The target is the MLPTv-like winged helix-turn-helix domain-containing protein from Thermoplasma, or possibly one domain of it.

Target sequence: MIKGKLENNYDMTDDEVKLLMFIKNHGGKVPLYRIKNESGVKDPEAVLKNLFDYGFAADDKERLGEKIILTNEGEFVGQAIRTREEKERIEKLKKEKKEKIKNRSSAQTQ

Starting nanobody, numbered sequentially along the chain: QVQLVESGGGLVQVGGSLRLSCVVSGSVSRYSRIGWYRQAPGKRREMVADIGFFGYTDYAGSVKGRFTISRDNAKKTSYLQMNNVKPEDTGVYYCRLRSFGGYWGQGTQVTVSS

Modelled complex:
């Protein structure tokens, strides 16, 4: 089984999730210099080392040290987190729509 | 300290089989992928096969269907089963732990003879 569970972001910190999702949003394969310069993570090398230790990231197997990839495990946990976030976004929009309808109905009755 | 020790290299006839082993020791994450690479004379070191802790494998096109990578997580050991070997398979075979920064073994020579 993969390390951790979805409820706790597979035991990742917020910065680890942020970096993982940065790589996923770039097609699962991204140059190391872009991680360092563009990911927005405070200590990208330390966070990246942790993703490697979890088995979620690795270097490119053919061009060692040039690009960072998500492993199959990293793609799986990244997709699970993305799906949960999209579900949460949809529920928030449904709640906002219900509140809008309620407020219109109250104004019409008064 | 992390060490990788390859074994099982040697002389093998074309069409024959050989099994390589890589033992990983030291304080390192068990979740790291283990890869096998090879280097023929005058060529760059190339990936041959690689396997994750949970069993996901990847192979170079030139060895797919002939080579099989496996790992025994309890023994911290990876195996590369080389079947139907060809002269092109001659080279030094290296085990690599794909942790951050990476760790390499010293390599084991495989020579395919007719």
């Amino acid at each position: 089984m993969i390390k951790g569970k979805l409820e706790n972001n597979y035991d990742m910190t917020d910065d680890e999730v942020k970096l993982l999702m940065f790589i996923k949003n770039h097609g699962g394969k991204v140059p190391l210099y872009r991680i360092k310069n563009e990911s927005g993570v405070k200590d990208p090398e330390a966070v990246l080392k942790n993703l490697f230790d979890y088995g979620f990231a690795a270097d490119d197997k053919e061009r060692l040290g040039e690009k960072i990839i998500l492993t199959n495990e990293g793609e799986f946990v990244g997709q699970a987190i993305r799906t949960r976030e999209e579900k949460e976004r949809i529920e928030k929009l449904k709640k906002e729509k219900k509140e809008k309808i309620k407020n219109r109905s109250s104004a019409q009755t008064q | 300290q992390v060490q990788l020790v390859e074994s099982g290299g040697g002389l093998v006839q074309v069409g024959g089989s050989l099994r390589l082993s890589c033992v990983v020791s030291g304080s390192v994450s068990r979740y790291s992928r283990i890869g096998w690479y090879r280097q023929a004379p005058g060529k760059r070191r190339e990936m041959v096969a690689d396997i994750g802790f949970f069993g996901y494998t990847d192979y170079a096109g030139s060895v797919k269907g002939r080579f099989t990578i496996s790992r025994d997580n309890a023994k911290k050991t990876s195996y590369l089963q080389m079947n139907n070997v060809k002269p092109e398979d001659t080279g030094v075979y290296y085990c690599r732990l794909r942790s951050f920064g990476g760790y390499w073994g010293q390599g084991t020579q495989v020579t395919v003879s007719s």

All structures and binding outcomes here are computed predictions, not measurements.

The first candidate is Y56D in the binder's CDR2, and predicted binding is weaker than for the starting design. The tyrosine lies against the target's helical residues N72 and E73, whereas the aspartate version has no reliable pose. The swap removes a broad ring and would put a negative charge near a glutamate, and either could hurt.

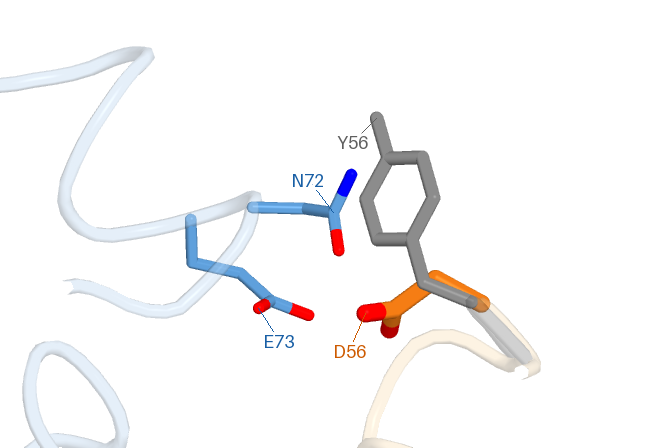
Y56D beside target N72 and E73, with the old side chain in gray, the new one in orange and target residues in blue. Here and below, any dashes link polar atoms that lie close in one sampled model; some don't hold up in repeat predictions, and the text doesn't count them.

Y56G, at the same position, is disfavored by the calculation. Glycine leaves no side chain to rest on target N72 and E73, and the binder's placement is again uncertain. Since glycine adds no charge, the simplest explanation for both swaps is the loss of the ring's packing surface.

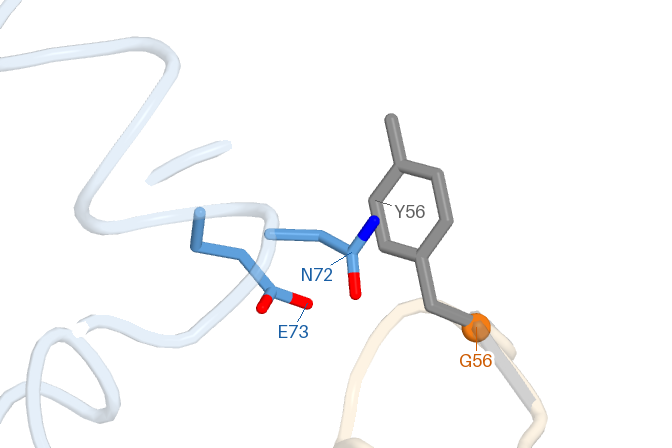
Y56G with target residues N72 and E73.

One residue earlier in CDR2, G55D lowers predicted affinity. This glycine makes no consistent contact with the target, and the variant has no trustworthy pose, so contacts don't explain the result. The loop may need a backbone shape that glycine adopts easily.

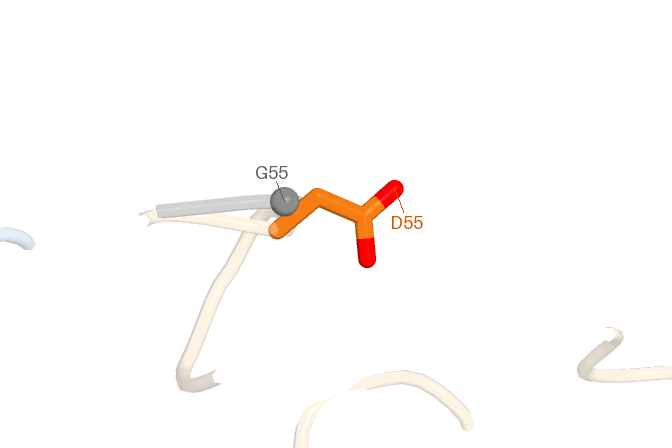
G55D, with no target residue near enough to draw.

R33N+F54W changes CDR1 and CDR2 together and is predicted to stabilize the complex. Binder R33 rests on target T71, while the shorter, neutral asparagine only grazes target G55, T71 and E73. Binder F54 sits against target M1, I2 and E73. Tryptophan keeps I2 and E73, gives up M1, and gains a hydrogen bond from its backbone to E73. This comparison can't divide the credit between the swaps. Both carry forward in the best design so far.

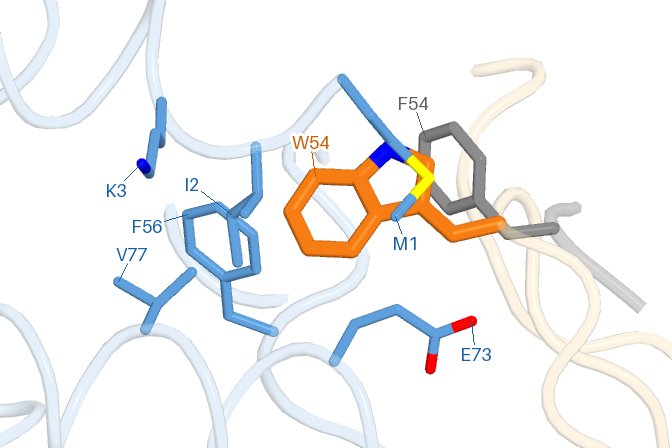
F54W among target residues M1, I2, F56, E73 and V77.

With D58E in CDR2, predicted binding is much weaker. The aspartate forms a salt bridge with K61 in a target loop, and with glutamate the complex can't be modelled with confidence. The charge is unchanged, so the extra methylene presumably fits poorly here.

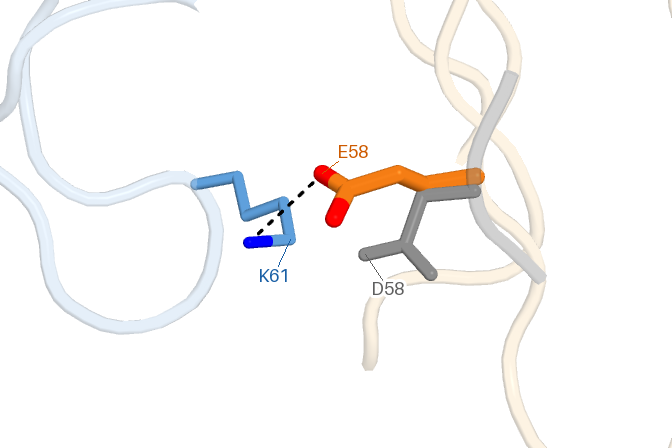
D58E next to target K61.

The calculation strongly disfavors R96K+F100N, a pair of CDR3 swaps. Binder R96 makes a salt bridge with D59 on a target strand and leans on L64, while binder F100 covers L48, K49 and F52 on a target helix. The variant has no dependable pose. Lysine keeps the charge without arginine's flat guanidinium group, and asparagine replaces a hydrophobic ring with a small amide, so either or both could be responsible.

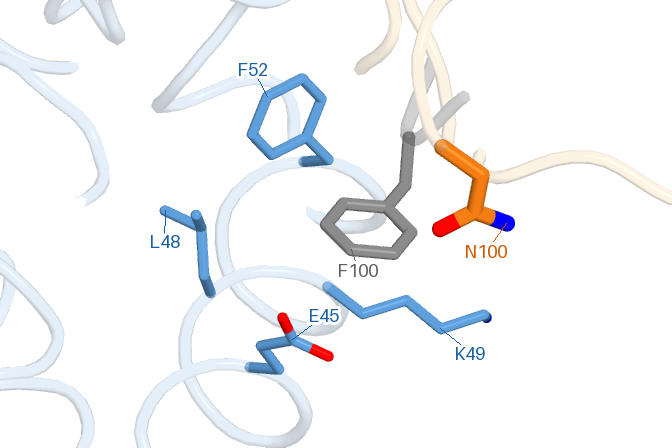
F100N with target residues E45, L48, K49 and F52.

W54L in CDR2 is predicted to destabilize the complex substantially. The tryptophan packs against target I2 and E73, with its backbone hydrogen-bonded to E73, and the leucine variant can't be placed reliably. Hydrophobicity alone seems insufficient, and a large, flat ring probably fills this spot better than a short, branched chain.

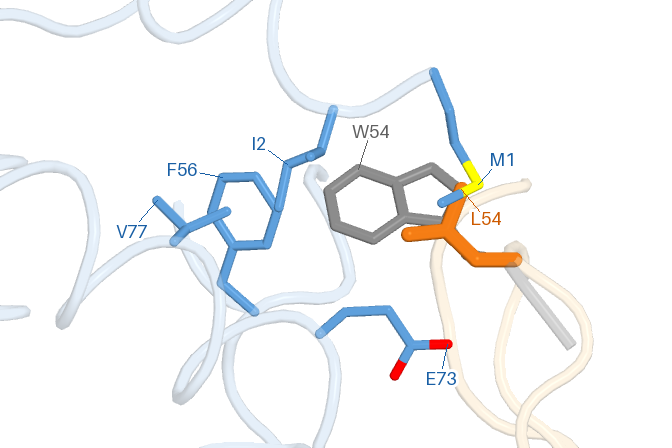
W54L near target residues I2, F56, E73 and V77.

Predicted affinity is far lower for G52T, also in CDR2. The glycine only brushes target E73, and threonine yields no convincing complex. With so little direct contact to lose, a plausible cause is that the branched side chain crowds the interface or distorts the loop.

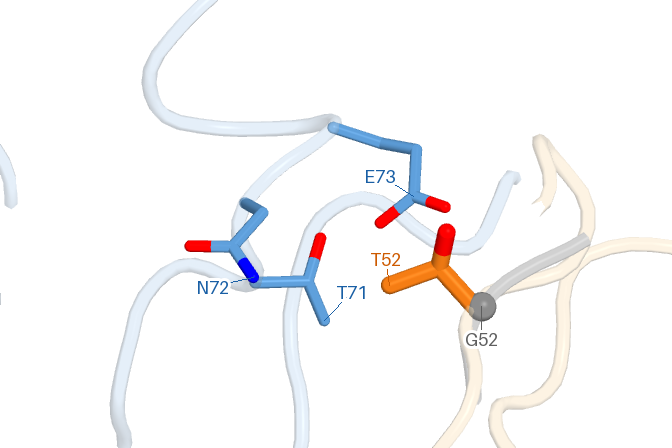
G52T alongside target T71, N72 and E73.

N33R restores the original CDR1 arginine while keeping binder W54, and predicted binding is much weaker. Asparagine makes only glancing contact with target G55, T71 and E73, yet putting arginine back leaves the pose uncertain. This isolates one of the earlier paired swaps: asparagine matters when W54 is present. Its sparse contacts don't show why, though arginine may be too bulky in this setting.

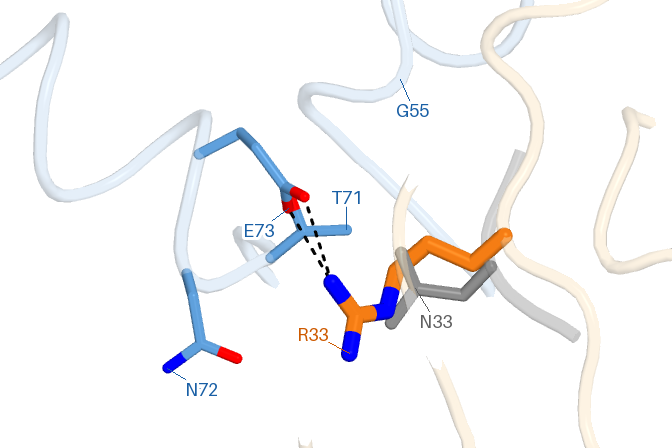
N33R with target residues G55, T71, N72 and E73.

F100A in CDR3 is heavily disfavored by the calculation. A methyl group can't cover target L48, K49 and F52 as the phenyl ring does, and no credible pose emerges. With only this position changed, the result suggests that the ring is a hydrophobic anchor on the target helix.

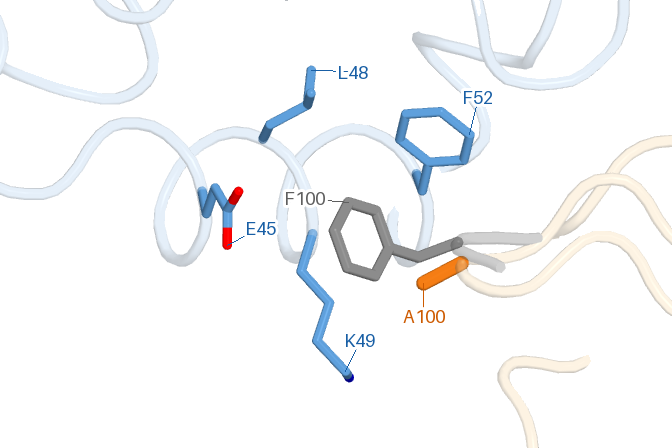
F100A facing target E45, L48, K49 and F52.

Elsewhere in CDR3, R96H gives sharply lower predicted affinity. Arginine pairs with target D59 and packs against L64, while the histidine variant has no well-defined placement. Histidine is shorter and mostly uncharged at neutral pH, so it is probably a poor partner for that aspartate.

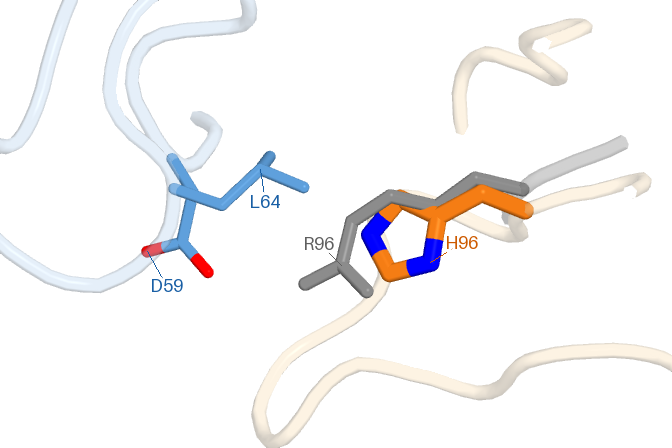
R96H beside target D59 and L64.

The CDR3 swap S99W is predicted to destabilize the complex by a wide margin. The serine makes just a light contact with target F52, and the tryptophan version can't be positioned with confidence. A nearby aromatic on the target doesn't guarantee room for another ring, and this one may clash or displace the neighboring binder F100.

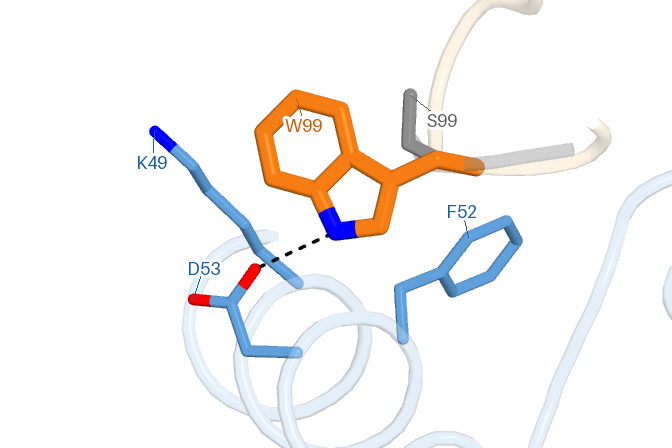
S99W near target residues K49, F52 and D53.

For R96N, predicted binding is far weaker. Asparagine has neither the charge for the salt bridge to target D59 nor arginine's long stem for packing on L64, and the pose is unreliable. Together with histidine, this points to a need for both reach and positive charge. The lysine result is compatible with that but inconclusive, because it came with another swap.

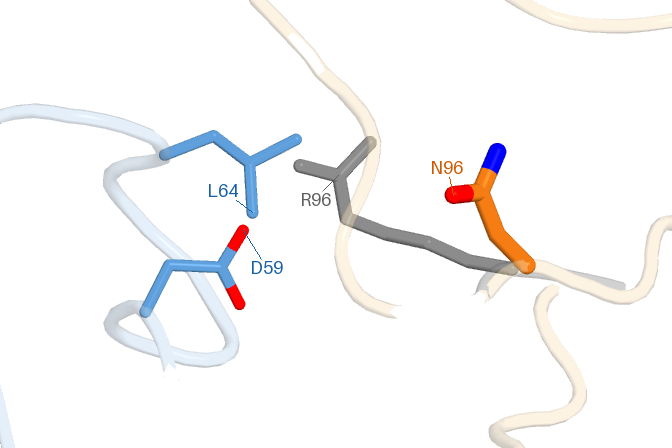
R96N with target residues D59 and L64.

Back in CDR2, D58Q lowers predicted affinity. The salt bridge to target K61 becomes a hydrogen bond, so the partner stays but the charge pairing goes, which may account for the drop. Charge can't be the whole story, since glutamate keeps it and fares worse still. Aspartate's short length probably matters too.

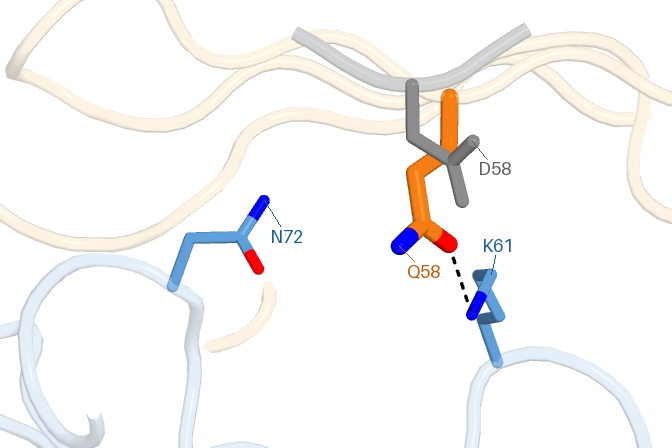
D58Q beside target K61 and N72.

F100W in CDR3 is favored by the calculation. Tryptophan retains phenylalanine's contacts with target L48, K49 and F52 and extends to E45, although binder W54 loses its packing on target I2. The larger ring likely helps by covering more of the helix, including the nonpolar stems of its charged residues, which fits the poor showing of alanine. W100 joins N33 and W54 in the best design so far.

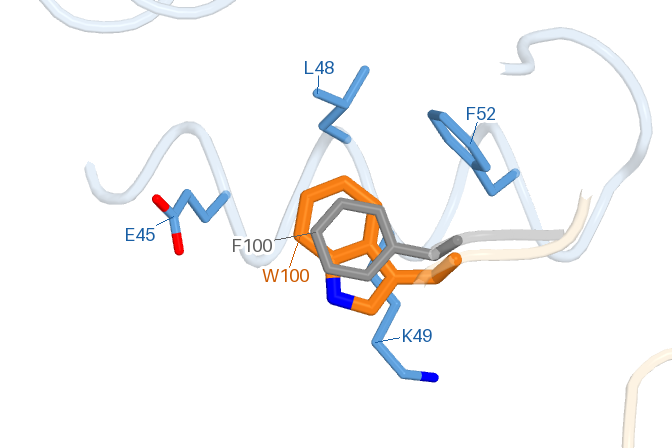
F100W against target residues E45, L48, K49 and F52.

With F53R in CDR2, predicted binding is much stronger. The phenylalanine has no lasting contact with the target, whereas arginine hydrogen-bonds to the backbone of target Y54 and uses its own backbone to bond to E73. Other contacts shift as well. Binder S32 gains a hydrogen bond to the backbone of target F52, binder W54 packs on target Y10, and the backbone of binder G55 bonds to E73, while framework Y37 loses its contacts with target K61.

The gain may therefore come from a better seating of CDR1 and CDR2 as well as from arginine itself, a long hydrogen-bond donor well suited to an exposed backbone carbonyl. R53 is carried forward in the best design so far.

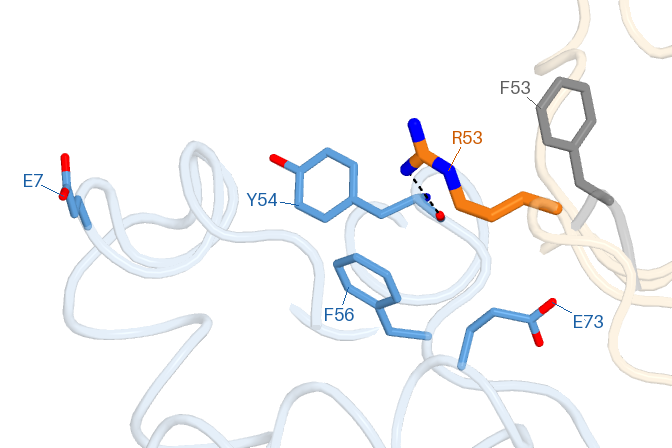
F53R with target residues E7, Y54, F56 and E73.

D58Q returns, now alongside binder R53 and W100, and predicted affinity is essentially unchanged. Here the aspartate has both a salt bridge to target K61 and a hydrogen bond to N72, while glutamine only skims those residues. The contacts don't explain why that costs so little, but the interface may now be supported well enough elsewhere. A swap's effect can evidently depend on its background. D58 stays.

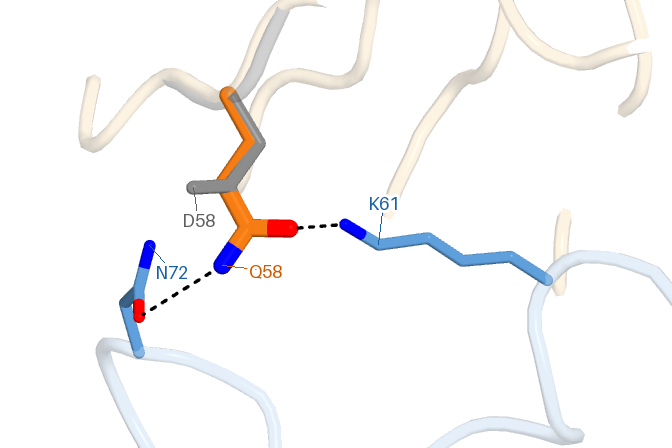
D58Q near target residues K61 and N72.

Y31F in CDR1 is predicted to destabilize the complex markedly. The tyrosine lightly touches target D53, Y54 and G55, and phenylalanine keeps no regular contact. Binder S29 loses its packing and hydrogen bond at target D53, and binder S32 loses its bond to the backbone of target F52. Binder R30 picks up packing on target D53 and Y54, and framework Y37 bonds to the backbone of K61, but these apparently don't compensate. Only a hydroxyl is removed, so that group may help hold CDR1 in position.

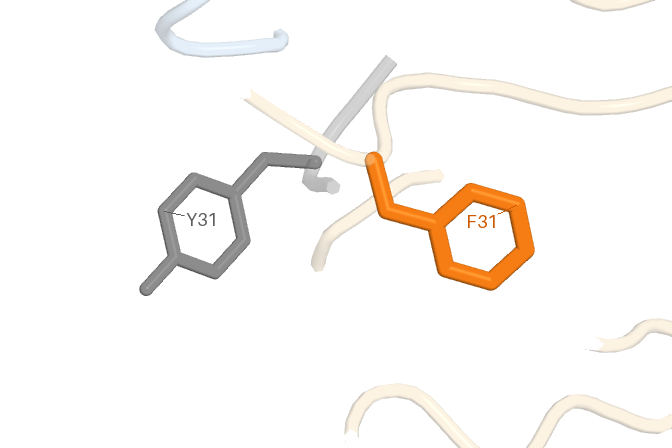
Y31F, with no target residue close enough to be shown.

The best design overall is the starting nanobody with R33N+F53R+F54W+F100W. Its predicted binding is much stronger than at the start, and its interface is modelled with confidence.

Final sequence: QVQLVESGGGLVQVGGSLRLSCVVSGSVSRYSNIGWYRQAPGKRREMVADIGRWGYTDYAGSVKGRFTISRDNAKKTSYLQMNNVKPEDTGVYYCRLRSWGGYWGQGTQVTVSS

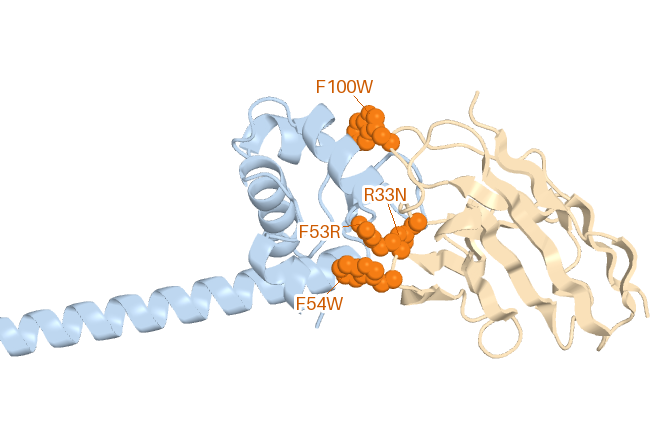
The whole final complex, with the target in pale blue, the binder in pale orange and the side chains that differ from the start as orange spheres.

For this target, the predictions favor large aromatics on separate patches. Binder W100 covers target L32, E45, L48, K49 and F52, and binder W54 lies against target I2, Y10, F56, E73 and V77. Binder Y56 adds a ring over N72 and E73. Smaller replacements are disfavored at each of these positions.

Around those rings, the calculation favors well-placed polar groups. Arginine at binder position 53 reaches the backbone of target Y54, and the binder's backbone from 53 to 56 hydrogen-bonds to E73. Arginine is preferred at 96 for its salt bridge to target D59, which the untested R98 also engages. Aspartate suits position 58, opposite target K61 and N72, although glutamine is tolerated once R53 and W100 are present. In CDR1, the predictions favor asparagine at 33 and tyrosine at 31, the latter perhaps supporting the bonds from S29 and S32 to the target's backbone.

The swaps to avoid, by these predictions, include glutamate at binder position 58, arginine at 33 alongside W54, and the added bulk or charge of G52T, G55D and S99W. Residues that make little contact can still matter a great deal to the modelled fit.